Antibody variants against ribonuclease VapC

Our target was VapC from Coriobacteriaceae, a member of a ribonuclease family known from bacterial toxin-antitoxin systems. The site combined a helix and loops near its C-terminus with the N-terminal segment and an arginine-bearing helix.

The target sequence: MGNAPSLLLDTNVWVDLYDGNRPLHLRAQALLTRAIERDAAIFYAVPTLKDLYYLLSRSLKHRARAEHESLRKEDAVSAESIAWACVENMQDIAAPVAVDLSDVWLAGTYRELHRDFEDNLVAAAATRCGADILVTNDEQFLRHCPVRAMDVADTLAYLGLSAYR

The starting antibody Fv: VH: QVQLVQSGAEVKKPGASVKVSCKAFGYTFTIHLLHWVRQAPGQGLEWVGWILPDLGITRYAQKFQGRVTMTRDTSISTAYMELSRLRSDDTAVYYCARANDRDIPGLASWGQGTMVTVSS VL: DIQMTQSPSSVSASVGDRVTIACQASQYIFYELNWYQQRPGKAPQLLIYKASNLQSGVPSRFSGSGSGTDFTLTINSLQPEDFATYYCQQSYIMRLTFGGGTKLEIK

Modelled complex:
């Protein structure tokens, strides 16, 4: 009971979850379903909400422009409404990890191992919340992560080490 | 009690393929990760890969990528490992194995092993 | 991949001796290291998990220690049934790797 796993999901996993056209969408859904079944705690770094909103609204607007040969006002409003709903849903199903200047400093200490500032902020958030696994599909981040990191397939395997129920 | 029962010994020629089976008893096959590990005569243990049976998701050691295929039949609680383009250095005992739970991540349950011999 | 280096590759010892076996990981793996015993002709058996925890049914003369990159298996008061090969294995990432093994021979 006290050993429920804890996962912090990187932006690319969240975008896969909410964007049905991405190749890894179904795998992200499986991860969420399995994490819920195993009573896993799911975390996100608060800045990820901003990234999700931006990436989803842009993707939806781009698809609307391609379909209608222009971006209509109603399509832009709809894209923004959908992105807002996804951000709200993310807050409903997962727990936020605050990020302040101490996390920026900690991210800076990771720089020699991994150059990406945004990834290192996510790693700092994983450290702050004590996540068992930082989940990301970014191969460079997986290779050079200062915390225990797995891609979605490996996280599903990790959750498969223990019996359900 | 967990029990893994493997298919019998195989003798193959270079270039052929072999398919080893592992039937699971005493647990819910579909939701537990299953590993394959091999051991050449007089040599150490070598991880081949894993399969998550309900989703069919697999991961293979780089050495075997492109030559190994892991599958399962959930209706009979059986996993399979197929190794193609066999070479003499694929001669080994092949084991299936699993961890009992997340808190004890080591491979606590092993099949009896399947000897695969590749010779001219 | 994470490489696991065991030393020594073999050791000869007498009943009652204390034996230590070392295992080194090519990167930091915290405590995610397991030890196995394999008797001739048998499948491996899990001995120690997460660096220092004895698997159920394992005698207390076995102990494990270490963290990060350097790990040790110790057998206090070696018994005849401890004649076997010992392997370390990391489970920090879901692509498992084993050490090369240490063969323990009784003089």
């Amino acid at each position: 009971m006290g050993n429920a796993p804890s996962l912090l999901l990187d932006t690319n996993v969240w975008v896969d979850l909410y964007d049905g056209n991405r190749p890894l969408h179904l795998r992200a859904q499986a991860l969420l379903t399995r994490a819920i079944e195993r009573d896993a705690a799911i975390f996100y770094a608060v800045p990820t909400l901003k990234d999700l909103y931006y990436l989803l609204s842009r993707s939806l607007k781009h698809r609307a422009r391609a379909e209608h040969e222009s971006l209509r006002k109603e399509d832009a409003v709809s894209a923004e409404s959908i992105a807002w709903a996804c951000v709200e849903n993310m807050q409903d199903i997962a727990a936020p990890v605050a990020v302040d200047l101490s996390d920026v400093w900690l991210a800076g200490t990771y720089r020699e191992l991994h150059r990406d500032f945004e990834d290192n902020l996510v790693a700092a958030a994983a450290t702050r919340c004590g996540a068992d696994i930082l989940v990301t599909n970014d191969e460079q981040f997986l290779r050079h992560c200062p915390v225990r990191a797995m891609d979605v397939a490996d996280t599903l395997a990790y959750l498969g080490l223990s019996a359900y129920r | 009690q967990v029990q893994l029962v493997q298919s019998g010994a195989e003798v193959k020629k270079p270039g052929a393929s072999v398919k080893v089976s592992c039937k699971a008893f005493g647990y819910t096959f579909t939701i537990h990760l299953l590993h394959w590990v091999r051991q050449a005569p007089g040599q150490g243990l070598e991880w081949v890969g894993w399969i998550l049976p309900d989703l069919g998701i697999t991961r293979y050691a780089q050495k075997f990528q492109g030559r190994v295929t892991m599958t399962r039949d959930t209706s009979i609680s059986t996993a399979y490992m197929e190794l193609s383009r066999l070479r003499s250095d694929d001669t080994a005992v092949y084991y299936c194995a699993r961890a009992n739970d997340r808190d004890i991540p080591g491979l606590a349950s092993w099949g009896q092993g399947t000897m695969v011999t590749v010779s001219s | 991949d994470i490489q696991m280096t065991q030393s020594p590759s073999s050791v000869s010892a007498s009943v009652g001796d204390r034996v230590t076996i070392a295992c080194q990981a090519s990167q930091y793996i915290f405590y995610e290291l397991n030890w196995y015993q394999q008797r001739p002709g048998k499948a491996p058996q899990l001995l120690i998990y997460k660096a220092s925890n004895l698997q159920s049914g394992v005698p207390s003369r076995f102990s494990g220690s270490g963290s990060g990159t350097d790990f040790t298996l110790t057998i206090n008061s070696l018994q005849p049934e401890d004649f076997a090969t010992y392997y370390c294995q990391q489970s920090y990432i879901m692509r498992l790797t084993f050490g090369g093994g240490t063969k323990l021979e009784i003089k």

All structures and binding effects described here were computed, and none was measured. Antibody residues carry H: for the heavy chain or L: for the light, target residues have no prefix, and numbering runs sequentially along each chain. Each variant was made from, and compared with, the best design so far, the incumbent.

Variant 1. R to S at position H:102 was predicted to be harmful. This arginine, in CDR-H3, had rested against P5, Y158, L161 and S162 and hydrogen-bonded to the backbone of N3. Serine kept only Y158. Neighbouring H:D103 took over the bond to N3, but H:I31 lost R38 and Y164. Serine was probably too small to cover this patch, and the starting design remained the incumbent.

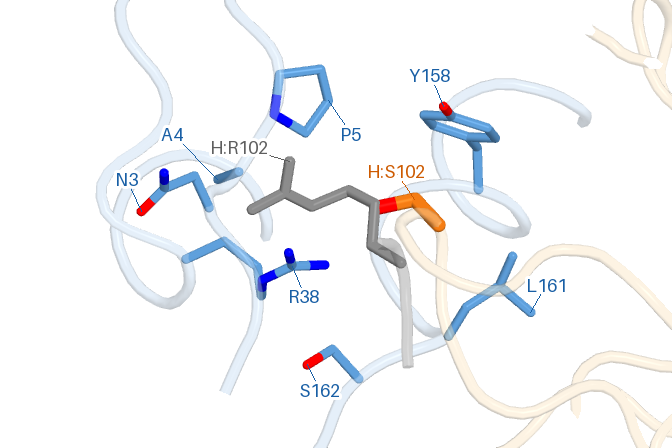
R to S at position H:102, with the old side chain gray, the new one orange, and target residues including P5, Y158 and L161 blue. These views use one predicted model apiece and draw its polar contacts as dashes; some don't hold up in repeat predictions, and the text doesn't count them.

Variant 2. W to F at position H:50, with L to E at position H:55, was predicted to be very harmful. The tryptophan had covered A153, D154 and A157, while the leucine lay against L156. The variant could not be placed reliably on the target, so its contacts were unknown. A smaller ring, a charge beside L156, or both may have spoiled the fit along this helix.

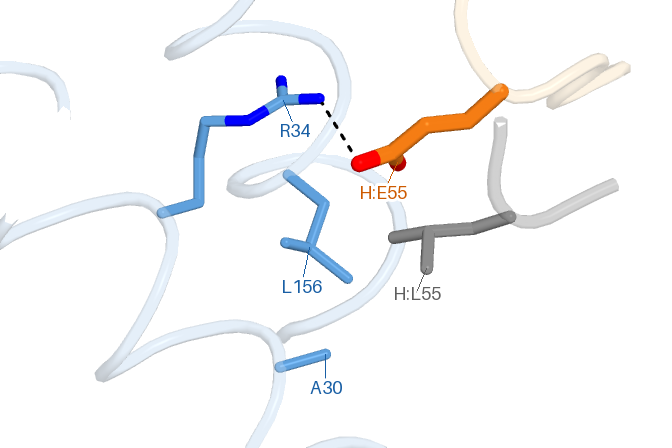
L to E at position H:55, with target residues A30, R34 and L156.

Variant 3. A single edit, Y to H at position L:92, came out as very harmful in the prediction. The tyrosine had lain against R148 and hydrogen-bonded to it, with the backbones of both residues taking part. No dependable complex emerged with histidine, so we could only infer that its smaller, more polar ring supported R148 less well.

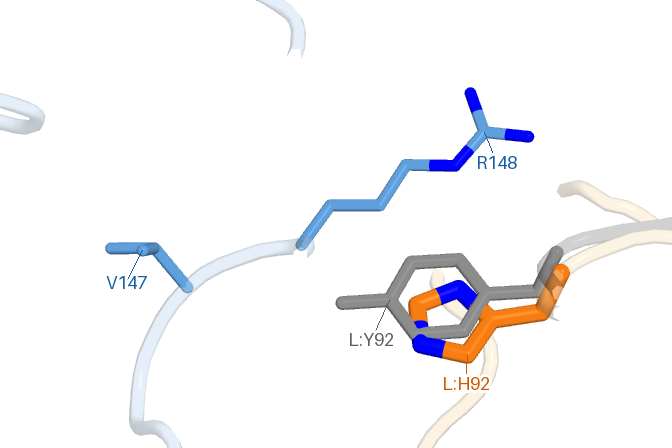
Y to H at position L:92, with target residues V147 and R148.

Variant 4. Pairing R to P at position H:102 with S to T at position L:91 was predicted to be very harmful. The arginine had spanned the patch around Y158, and the serine's backbone had bonded to R148. The new binding geometry was uncertain. Proline restricts a loop and threonine adds a branch, so either might have been responsible.

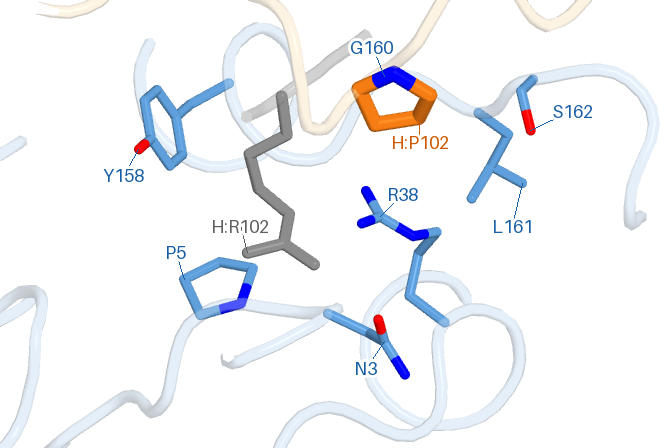
R to P at position H:102, with target residues including P5, Y158 and L161.

Variant 5. Next came D to L at position H:103 and M to S at position L:94, together predicted to be very harmful. The aspartate had only grazed N3, whereas the methionine had nestled among M150, D154, A157, Y158 and L161. Losing that largely nonpolar contact seemed the likelier cause, but the edits were not separated and the modelled complex was unreliable.

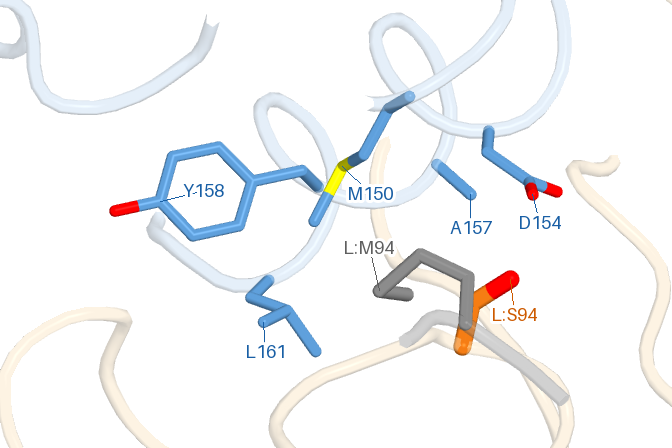
M to S at position L:94, laid onto the earlier design's pose, with target residues including M150, Y158 and L161.

Variant 6. For L to F at position H:52 with D to K at position H:103, the predicted effect was very harmful. The leucine had touched L156, and the aspartate sat at the fringe near N3. Crowding by the ring or the reversed charge could have mattered, but there was no trustworthy structure to consult. The starting design still stood.

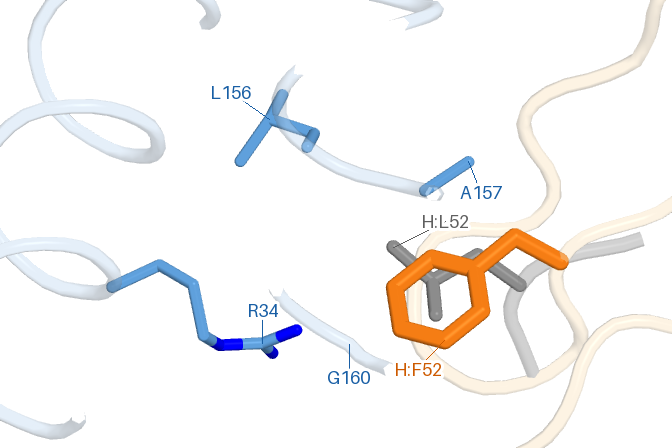
L to F at position H:52, with target residues R34, L156, A157 and G160.

Variant 7. L to V at position H:33 was predicted to be helpful. Like leucine, valine touched A157 and L161 and shared a backbone-to-backbone hydrogen bond with G160. Elsewhere, H:L55 gained contact with A30. The shorter side chain may have let the antibody settle more comfortably, although its own unchanged contacts did not explain the gain. This variant became the incumbent.

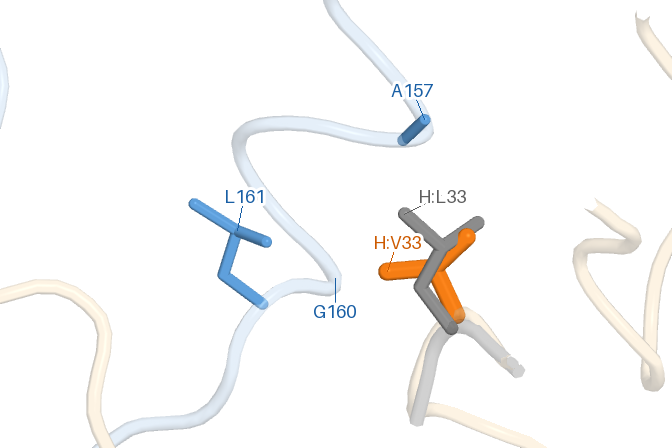
L to V at position H:33, with target residues A157, G160 and L161.

Variant 8. Together, N to E at position H:100 and F to Q at position L:30 were predicted to be helpful. H:100 went from brushing L161 and S162 to brushing S162 alone, and L:30 had no lasting target contact in either form. However, H:D101 now met S162 and A163, and H:R102 bonded to the backbone of L159. That suggested a better-seated CDR-H3, though neither edit could take the credit alone. Both were carried forward.

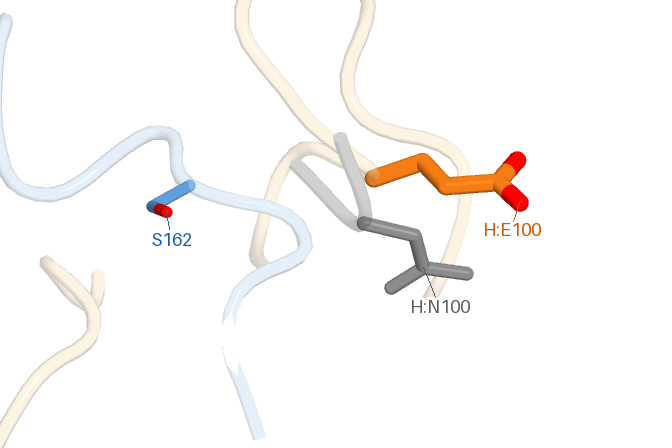
N to E at position H:100, with target residue S162.

Variant 9. With V to Y at position H:33, the predicted effect was harmful. Tyrosine still reached A157 and L161, but the backbone bond to G160 disappeared. So did the contacts of H:W50 with A153 and L:M94 with L161, and a salt bridge from L:R95 to D151. The bulky ring probably wedged the surfaces apart, and valine stayed.

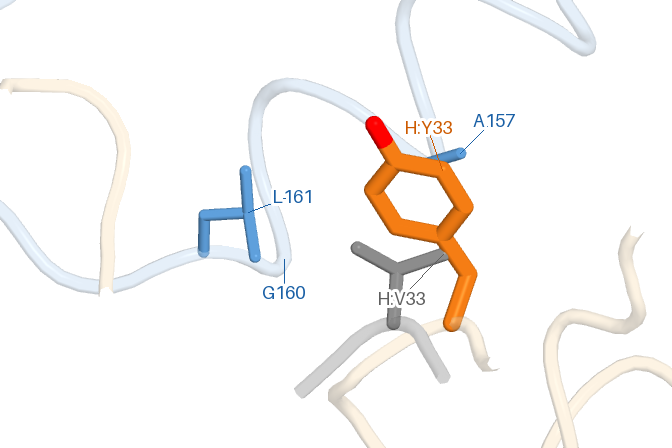
V to Y at position H:33, with target residues A157, G160 and L161.

Variant 10. I to E at position H:57, alongside I to T at position L:93, was predicted to be helpful. Where isoleucine had simply leaned on R27, glutamate formed a salt bridge, and it also touched A153. L:93 stayed marginal, near M150. Farther away, H:G26 and H:T28 gained hydrogen bonds to R165. Charge pairing was a plausible explanation, though it was not tested alone, and both edits entered the incumbent.

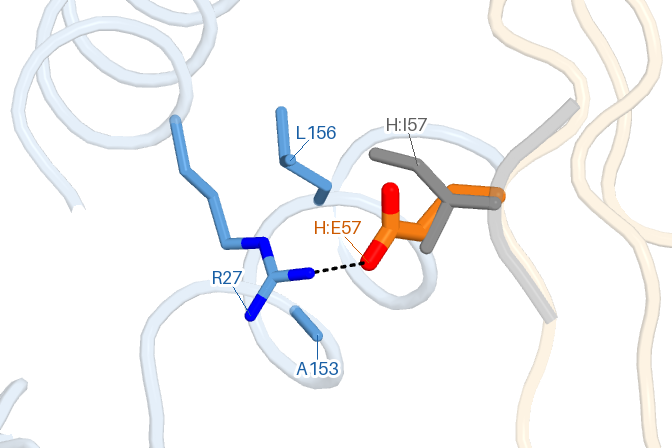
I to E at position H:57, with target residues R27, A153 and L156.

Variant 11. Combining I to D at position H:31 with R to I at position H:102 was predicted to be harmless, leaving things about level. H:31 traded contact with Y164 for a bond from its backbone to R38. H:I102 lost the hydrogen bonds to Y158 and L159, but still covered P5, Y158 and L161 and kept the backbone bond to L161. Bulk may therefore have mattered more than charge here, unless the edits offset each other. The incumbent was retained.

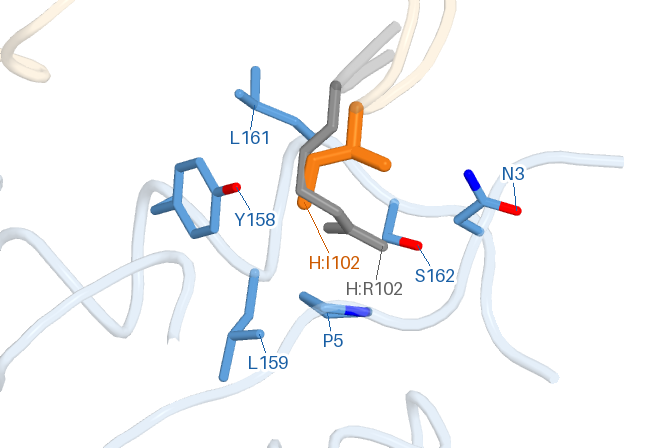
R to I at position H:102, with target residues including P5, Y158 and L161.

Variant 12. Two conservative edits, V to I at position H:33 and R to K at position H:59, were jointly predicted to be harmful. Isoleucine preserved valine's contacts, and lysine still paired with D151 and D154. Yet L:R95 lost its salt bridges to those same aspartates. Either edit might have disturbed this shared network, and neither was kept.

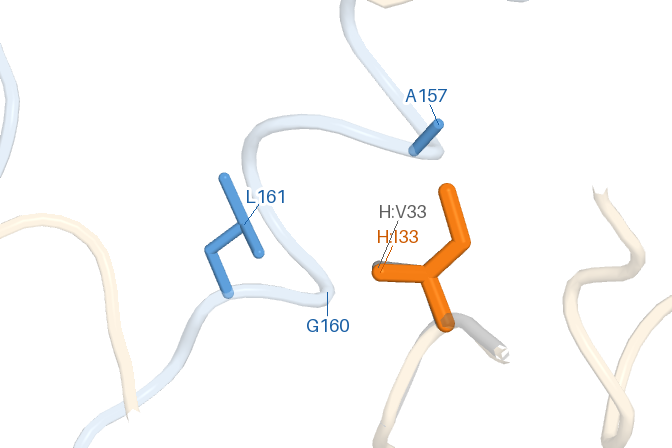
V to I at position H:33, with target residues A157, G160 and L161.

Variant 13. V to I at position H:33 returned with Y to D at position L:92, a pair predicted to be harmful. Isoleucine added contact with G160. Aspartate gained a salt bridge to R148 but gave up tyrosine's packing and its bond to that residue's backbone, while H:W50 lost a hydrogen bond to D154. The new charge pair apparently could not offset the missing ring, the larger H:33, or both.

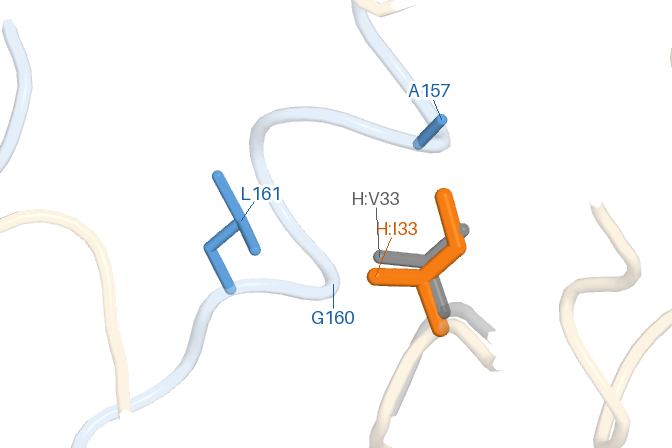
V to I at position H:33, shown beside target residues A157, G160 and L161.

Variant 14. On its own, R to P at position H:102 was predicted to be very harmful. Proline touched only S162, abandoning P5, Y158 and L161 and all of the arginine's hydrogen bonds. Its short ring and lack of a backbone NH probably left it unable to cover the patch or pair with the target's backbone.

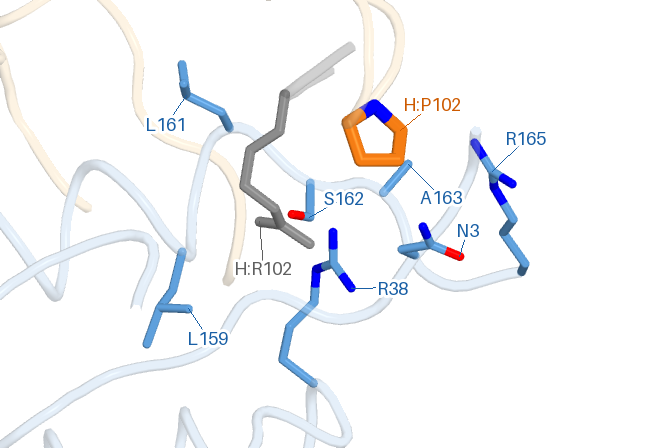
R to P at position H:102, with target residues including L159, L161 and S162.

The best design overall was variant 10, predicted to be far better than the start. It carried the new residues H:V33, H:E57, H:E100, L:Q30 and L:T93. Its interface was modelled with confidence and also showed a salt bridge between H:E100 and R165.

Its sequences: VH: QVQLVQSGAEVKKPGASVKVSCKAFGYTFTIHVLHWVRQAPGQGLEWVGWILPDLGETRYAQKFQGRVTMTRDTSISTAYMELSRLRSDDTAVYYCARAEDRDIPGLASWGQGTMVTVSS VL: DIQMTQSPSSVSASVGDRVTIACQASQYIQYELNWYQQRPGKAPQLLIYKASNLQSGVPSRFSGSGSGTDFTLTINSLQPEDFATYYCQQSYTMRLTFGGGTKLEIK

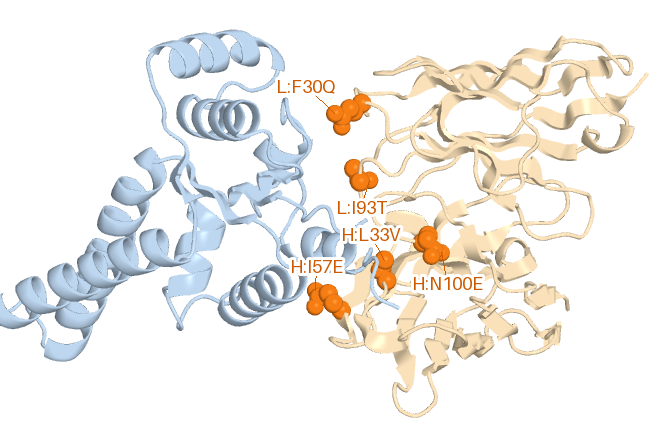
The whole final complex, with the target pale blue, the binder pale orange, and side chains that differ from the start as orange spheres.

So what did this target want? The predictions favored nonpolar cover from A153 to L161: a compact valine at H:33, tryptophan at H:50, leucines at H:52 and H:55, and methionine at L:94, although those last four were only edited alongside other positions. At H:102 they favored a substantial side chain with a free backbone NH, meaning arginine or possibly isoleucine. At L:92 they favored tyrosine against R148.

Around that core, the preferred model matched charges. H:D54, H:E57, H:E100 and L:E32 faced R34, R27, R165 and R148, respectively, while H:R59 and L:R95 shared D151 and D154. The predictions argued most directly against a bulky ring at H:33, serine or proline at H:102, and histidine at L:92.